# Design review: a nanobody against a FeoA-like protein

The target is ferrous iron transporter FeoA-like domain-containing protein.

Target sequence: MKIPLSEVKKGETVKVNCVSCGFGLIKRLSSLGLYNGSDIKVIKNDSRGPLILKVLNSKIAIGRGQARKIIVEK

Starting nanobody, numbered sequentially: QVQLVESGGGLVQAGGSLRLSCAASGRTSIIYAMGWFRQAQGKEREFVATIFSEGGDTYYTNSVKGRFTISRDDATNTVYLQMNSLKPEDTAIYYCAANLDPEFYIIDGAEGYDYWGQGTQVTVSS

Here is the predicted structure of the unmutated complex.
């Protein structure tokens, strides 16, 4: 099931599936170590504030506007 | 256009406590998060804790959870790190850092922070 990253609930692990993302967003994700097929665990997704993700050994904050553009697969 | 000044470092015996302060000045309204990093001799700078301006959420590295508390005073634009139950392994230069970019950043990596203080030495003797 493909959904925006902004809709993934706390505690869920999903895979990046951003084949239709623009080149700029794809490049930004790769600079954070995220590629299509990468696993992301969402550790915080409240009604406001950024999403907090765990990717390998790093914690990443992503604004909700960007998270709406990133497609992931459960 | 943001300046960060740390204070409160010093020498303390193991098991003791210290409170670090980081005063922010300049265009502080653009600060999204403030945090602490530390660097022990011969090691890379490592993440300690951060606090977000909006909502006040906090994040800690595992080795300090339960012992260190980060807090913020909005009226003075000052962030504090209360360090309890100090261990010799906590010996390091502690740096205050600020993030101004709310779109993407690595919370627990130094590359995620735009402004840095000059550091304050914390030494924990056994």
């Amino acid at each position: 099931m493909k959904i925006p990253l902004s809709e993934v609930k706390k505690g869920e692990t999903v895979k990046v599936n951003c084949v239709s993302c623009g080149f700029g967003l794809i490049k930004r994700l790769s600079s954070l170590g995220l590629y299509n097929g990468s696993d992301i665990k969402v550790i915080k997704n409240d009604s406001r504030g950024p999403l907090i993700l765990k990717v390998l050994n790093s914690k990443i904050a992503i604004g909700r506007g960007q998270a709406r553009k990133i497609i992931v697969e459960k | 256009q943001v300046q960060l000044v740390e204070s409160g470092g010093g020498l303390v015996q193991a098991g003791g406590s210290l409170r670090l302060s980081c005063a922010a000045s300049g265009r502080t309204s653009i600060i999204y998060a403030m945090g602490w990093f530390r660097q022990a001799q011969g090691k890379e700078r490592e993440f300690v804790a951060t606090i977000f301006s909006e909502g006040g959420d906090t994040y800690y590295t595992n080795s300090v959870k339960g012992r260190f508390t980060i807090s913020r005073d909005d009226a003075t634009n000052t962030v504090y790190l209360q360090m309890n139950s100090l261990k010799p392994e906590d010996t390091a230069i502690y740096y205050c850092a600020a993030n101004l970019d709310p779109e993407f950043y690595i919370i627990d990596g130094a590359e995620g922070y735009d402004y840095w203080g000059q550091g304050t030495q914390v030494t924990v003797s056994s």

All structures here are computed models, and the binding outcomes are predictions drawn from them, not measurements.

## 1. Positions 54, 57, 107 and 108

The first candidate changes glutamate 54 to tryptophan, aspartate 57 to tyrosine, isoleucine 107 to phenylalanine and aspartate 108 to asparagine. Predicted binding is about the same. Trp54 gains packing against target Gly49 and Pro50, while Tyr57 trades a salt bridge to target Lys44 for packing. Phe107 and Asn108 preserve their predecessors' contacts, and Asn108 adds a hydrogen bond to the backbone of target Asn57. Gains and losses may cancel. The starting nanobody remains the working design.

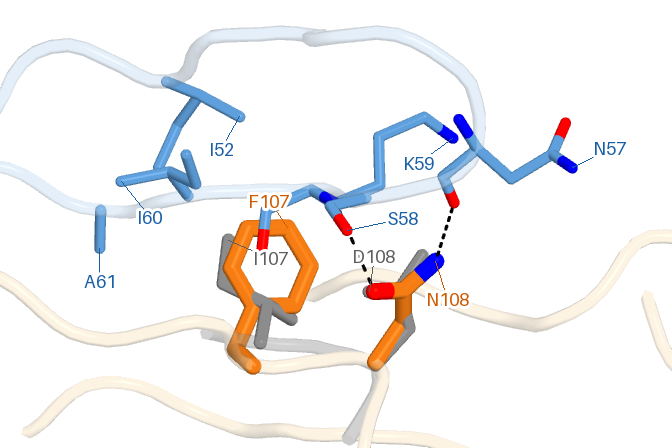
Isoleucine 107 to phenylalanine and aspartate 108 to asparagine, old side chains gray and new orange, with target residues including Asn57 and Lys59 in blue. These views use one predicted model apiece and draw its polar contacts as dashes; the text follows the consensus of the predictions, so the two can differ.

## 2. Position 54

Changing glutamate 54 to tyrosine is computed to be neutral. Neither side chain makes a steady target contact from this CDR2 position, and the replacement is dropped.

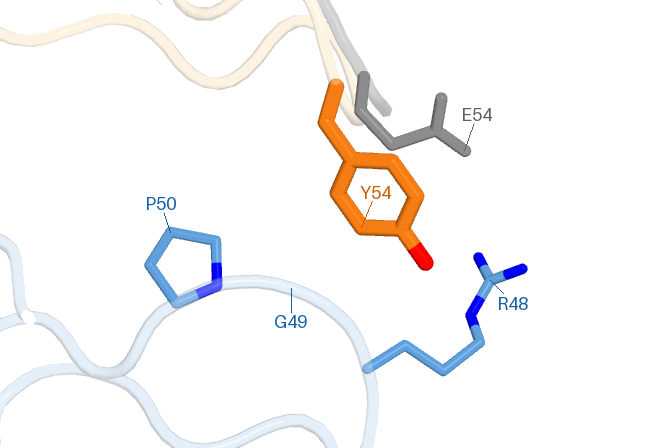
Glutamate 54 to tyrosine, with target Arg48, Gly49 and Pro50.

## 3. Position 108

Changing aspartate 108 to leucine is predicted to weaken binding. In CDR3, Asp108 rests against target Ser58 and Lys59 and hydrogen-bonds to the latter's backbone. The candidate cannot be placed reliably, perhaps because this site needs a polar group that leucine lacks. Asp108 stays.

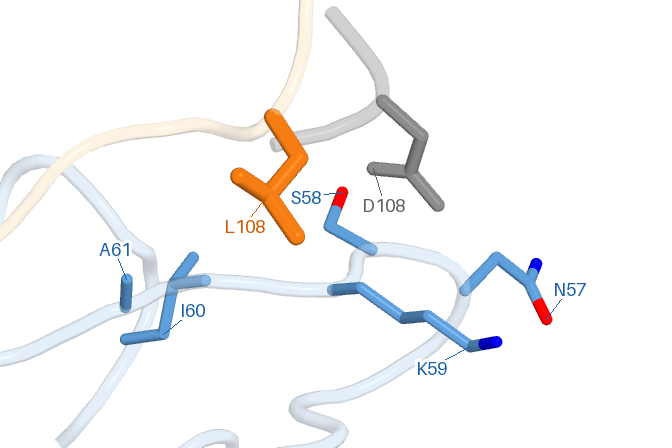
Aspartate 108 to leucine, with target Ser58 and Lys59.

## 4. Position 32

Changing tyrosine 32 to phenylalanine leaves predicted binding essentially unchanged. Without its hydroxyl, this CDR1 ring settles against target Pro50, which it previously only grazed. Other contacts form, but binder Asp101 loses its salt bridge to target Arg28, possibly offsetting them. Tyr32 stays.

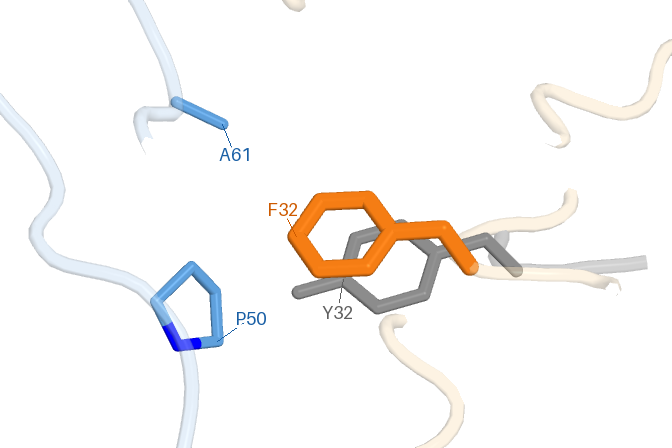
Tyrosine 32 to phenylalanine, with target Pro50 and Ala61.

## 5. Position 101

Changing aspartate 101 to tryptophan is computed to be unfavorable. A bulky, neutral ring cannot reproduce this CDR3 residue's salt bridge to target Arg28. That is a plausible cause, though the new complex is too uncertain to interpret. Asp101 stays.

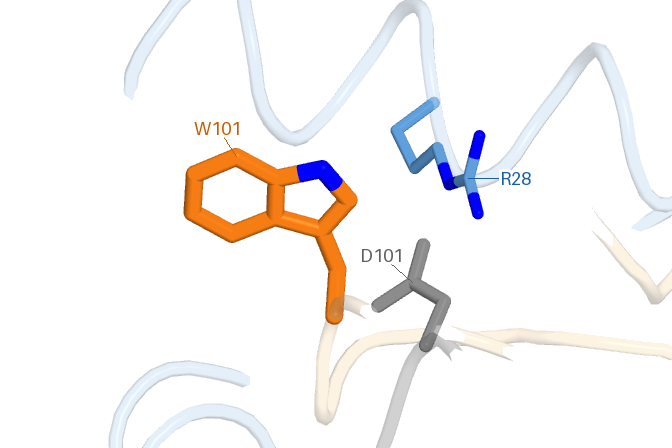
Aspartate 101 to tryptophan, with target Arg28.

## 6. Position 54

On changing glutamate 54 to aspartate, the modelled interface improves. Glu54 has no steady partner, whereas Asp54 forms a salt bridge with target Arg48, suggesting that the shorter side chain positions the charge better. Binder Phe52 also gains contact with target Ile52, and target Arg28 switches its salt bridge from binder Asp101 to Glu103. This becomes the working design.

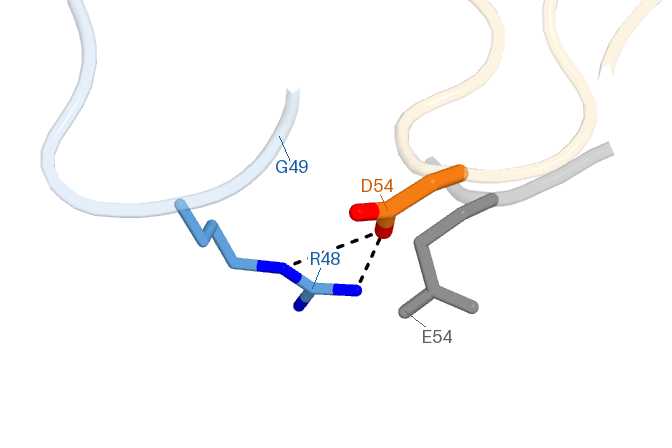
Glutamate 54 to aspartate, with target Arg48 and Gly49.

## 7. Position 108

The candidate changing aspartate 108 to tyrosine is expected to be a much weaker binder. Asp108 hydrogen-bonds to the backbone of target Lys59, and with tyrosine no dependable binding arrangement emerges. A large ring may fit poorly against the target strand. Asp108 stays.

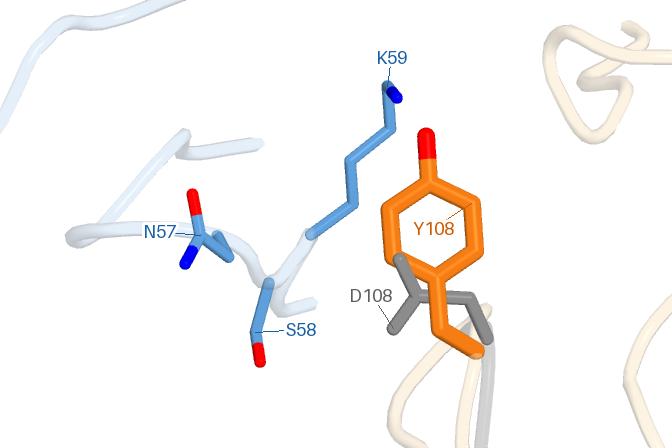
Aspartate 108 to tyrosine, overlaid on the working design's pose, with target Asn57, Ser58 and Lys59.

## 8. Position 105

Changing tyrosine 105 to methionine is predicted to strengthen binding. This CDR3 position keeps its backbone hydrogen bond to target Ala61 but loses its packing there, so the ring appears dispensable. Elsewhere, binder Ile106 regains contact with target Leu32, and binder Asp57 no longer sits near the like-charged target Asp46, although binder Phe52 loses some packing. The benefit may therefore be indirect. Met105 joins Asp54 in the working design.

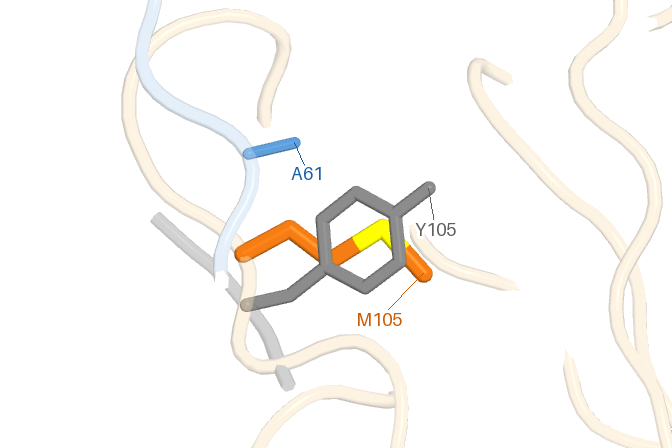
Tyrosine 105 to methionine, with target Ala61.

## 9. Position 53

Changing serine 53 to arginine makes little difference to predicted binding. Neither residue engages the target steadily, although neighboring Phe52 recovers contact with target Pro50. Ser53 stays.

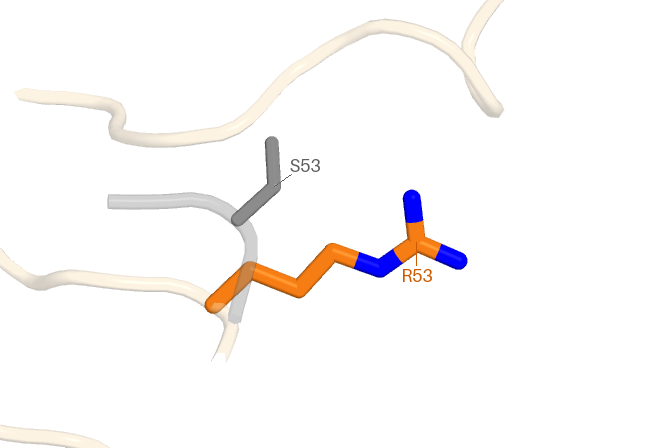
Serine 53 to arginine, with no target residue near enough to draw.

## 10. Position 101

On changing aspartate 101 to glutamate, the modelled interface deteriorates. In the working design Asp101 again forms a salt bridge with target Arg28, which Glu101 only brushes. Since the charge is unchanged, the extra methylene probably misplaces the carboxylate. Asp101 stays.

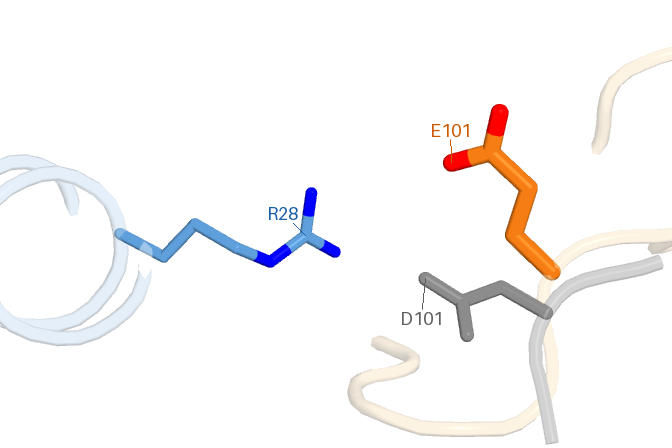
Aspartate 101 to glutamate, with target Arg28.

## 11. Positions 104, 105, 107 and 108

This candidate changes phenylalanine 104 to threonine, methionine 105 to glutamine, isoleucine 107 to methionine and aspartate 108 to glutamine. The combination is computed to be strongly unfavorable. In the working design, Phe104 covers target Arg28, Leu32 and Ile62, while the other three hydrogen-bond to the target backbone at Lys59 and Ala61. Lost hydrophobic cover may matter, but the new complex is unreliable and no replacement can be singled out. None is kept.

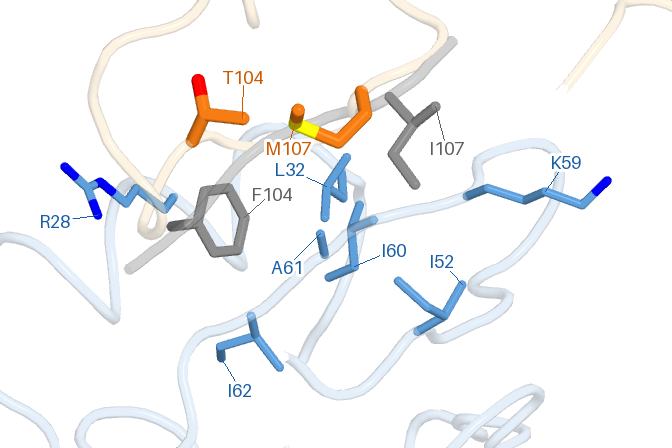
Phenylalanine 104 to threonine and isoleucine 107 to methionine, overlaid on the working design's pose, with target Leu32, Ile52 and Ile62.

## 12. Position 34

With methionine 34 changed to threonine, expected binding holds level. This CDR1 position has no steady target contact before or after, and Met34 stays.

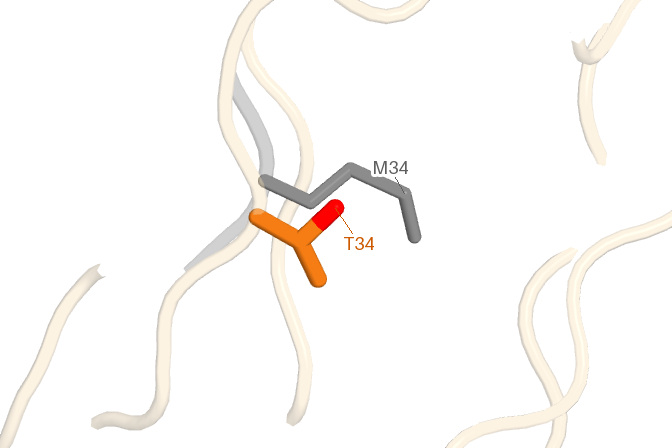
Methionine 34 to threonine, with no target residue near enough to draw.

## 13. Positions 54, 103, 105 and 107

The replacements are aspartate 54 to glutamate, glutamate 103 to alanine, methionine 105 to tyrosine and isoleucine 107 to valine. Together they are predicted to weaken binding greatly. They undo both adopted replacements and shorten two side chains, Glu103 against target Gln66 and Ile107 against target Ile52 and Lys59 through Ala61. The model cannot settle how this candidate binds, and the effects cannot be separated. The working design stands.

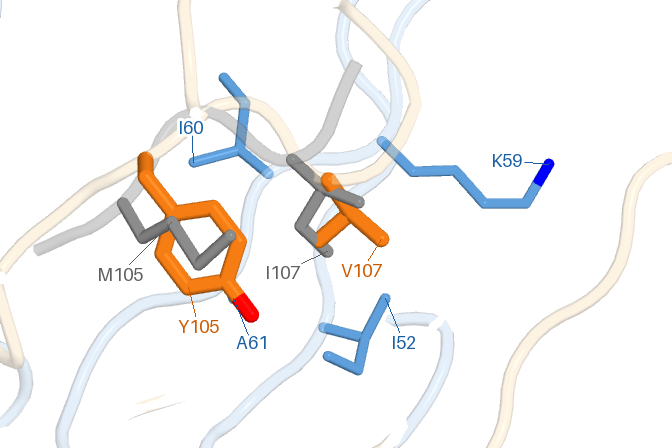
Isoleucine 107 to valine and methionine 105 to tyrosine, with target Ile52, Lys59 and Ala61.

## 14. Position 101

Changing aspartate 101 to glutamine is expected to give a weaker binder. The neutral amide loses the salt bridge to target Arg28 and finds no steady substitute. As in candidate 10, binder Phe104 gains contact with target Leu29, apparently too little to compensate. Asp101 stays.

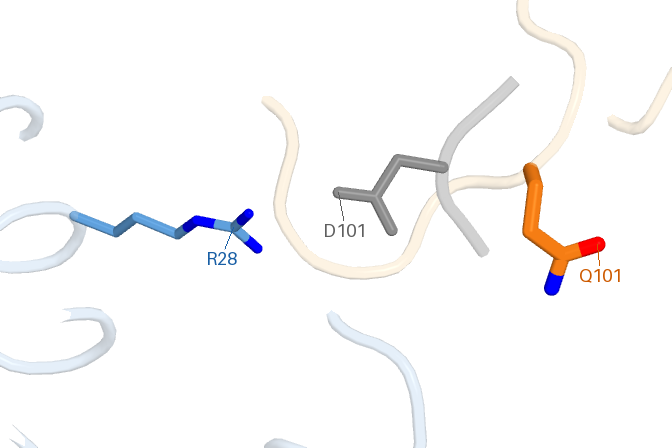
Aspartate 101 to glutamine, with target Arg28.

## 15. Positions 102, 104, 106 and 107

This candidate changes proline 102 to asparagine, phenylalanine 104 to tryptophan, isoleucine 106 to aspartate and isoleucine 107 to glutamate. The modelled interface deteriorates sharply, leaving no trustworthy geometry. Carboxylates replace the hydrocarbons lying against target Leu32 and Ile52, where burying charge is probably costly. Losing proline's rigidity or enlarging the ring at 104 could also contribute. All four are dropped.

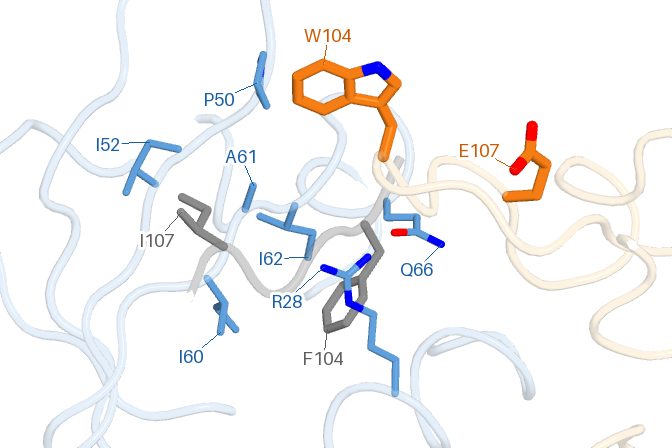
Phenylalanine 104 to tryptophan and isoleucine 107 to glutamate, with target Arg28, Ile52 and Ile62.

## 16. Positions 52, 57, 106 and 108

The replacements are phenylalanine 52 to leucine, aspartate 57 to lysine, isoleucine 106 to tyrosine and aspartate 108 to asparagine. The result is expected to be a far weaker binder. Lys57 puts a positive charge where aspartate paired with target Lys44, while Leu52 and Tyr106 reshape side chains that met target Ala61 and Leu32. Repulsion and poor fit are both plausible, but the candidate's placement is too uncertain to tell. The working design stands.

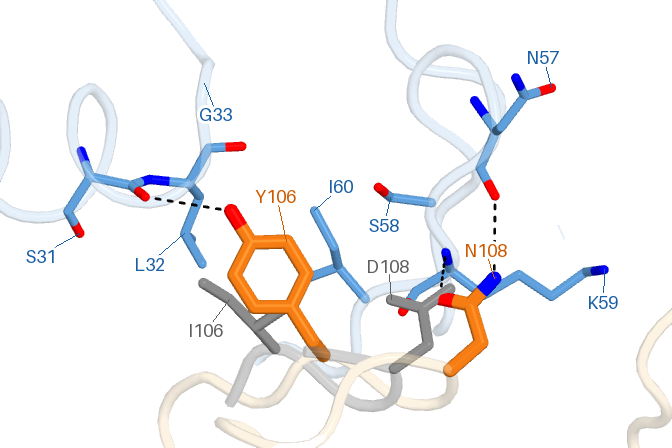
Isoleucine 106 to tyrosine and aspartate 108 to asparagine, with target Leu32, Ser58 and Lys59.

## 17. Positions 57, 103, 104 and 107

This candidate changes aspartate 57 to serine, glutamate 103 to aspartate, phenylalanine 104 to isoleucine and isoleucine 107 to valine. The combination is computed to be favorable. Asp103 keeps the backbone hydrogen bond to target Gly63 and adds a hydrogen bond to target Gln66. Ile104 still covers target Arg28, Leu32 and Ile62. Val107 loses target Ile52 but holds the strand from Lys59 to Ala61.

Ser57 gives up the salt bridge to target Lys44, while binder Phe52 gains packing against target Pro50 and Ile52, and binder Asp54 against target Gly49. Smaller side chains may let both loops seat better, though no single replacement can take the credit. All four are kept.

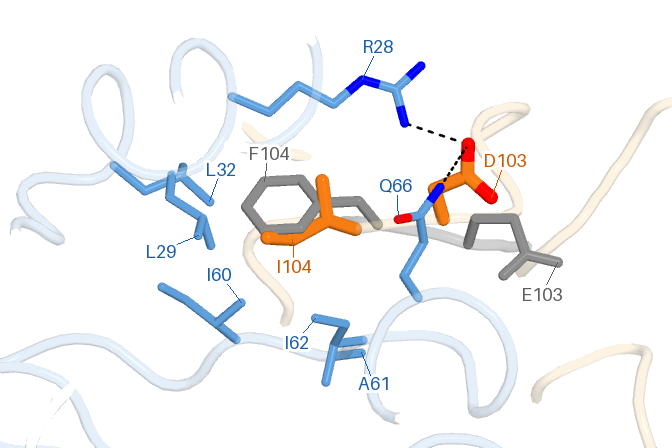
Phenylalanine 104 to isoleucine and glutamate 103 to aspartate, with target Arg28, Leu32, Ile62 and Gln66.

## The design and what the target favors

Candidate 17 is the best design overall: QVQLVESGGGLVQAGGSLRLSCAASGRTSIIYAMGWFRQAQGKEREFVATIFSDGGSTYYTNSVKGRFTISRDDATNTVYLQMNSLKPEDTAIYYCAANLDPDIMIVDGAEGYDYWGQGTQVTVSS

It carries Asp54, Ser57, Asp103, Ile104, Met105 and Val107, and is expected to be a much stronger binder than the starting nanobody. Confidence in its modelled interface is moderate.

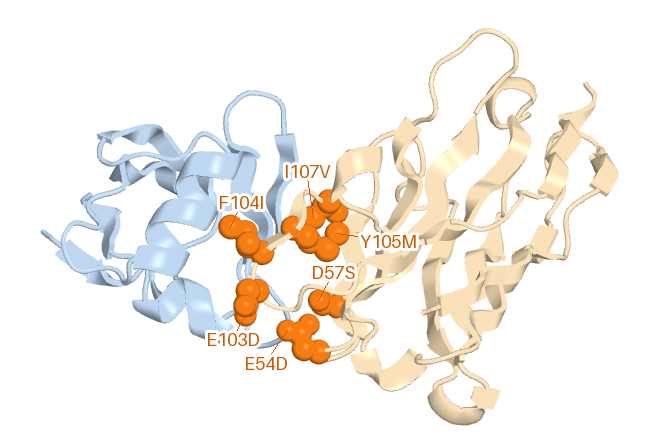
The final complex, with the target pale blue, the binder pale orange and side chains that differ from the start as orange spheres.

The predictions favor a CDR3 that pairs with the target's backbone, with binder positions 103, 105 and 107 hydrogen-bonded to target Gly63, Ala61 and Lys59. They favor hydrophobic side chains at 104 and 106 against target Leu32, and at 107 along the strand. Bulk seems unnecessary, since isoleucine serves at 104 and valine at 107, and methionine is preferred to tyrosine at 105. In CDR2, the aromatic Phe52 and Tyr59 cover the patch around target Ile52.

Short acidic side chains are favored around this core. Aspartate is preferred at binder position 54, although its salt bridge to target Arg48 does not persist. At 101 it outperforms glutamate, glutamine and tryptophan, even though its pairing with target Arg28 is not among the final contacts. Position 108 favors aspartate, with asparagine tolerated in one combination.

The predictions argue against replacing Asp101 and against leucine or tyrosine at 108. More tentatively, because these appear only in combinations, they also discourage lysine at 57, a polar residue at 104, and charges at 106 and 107.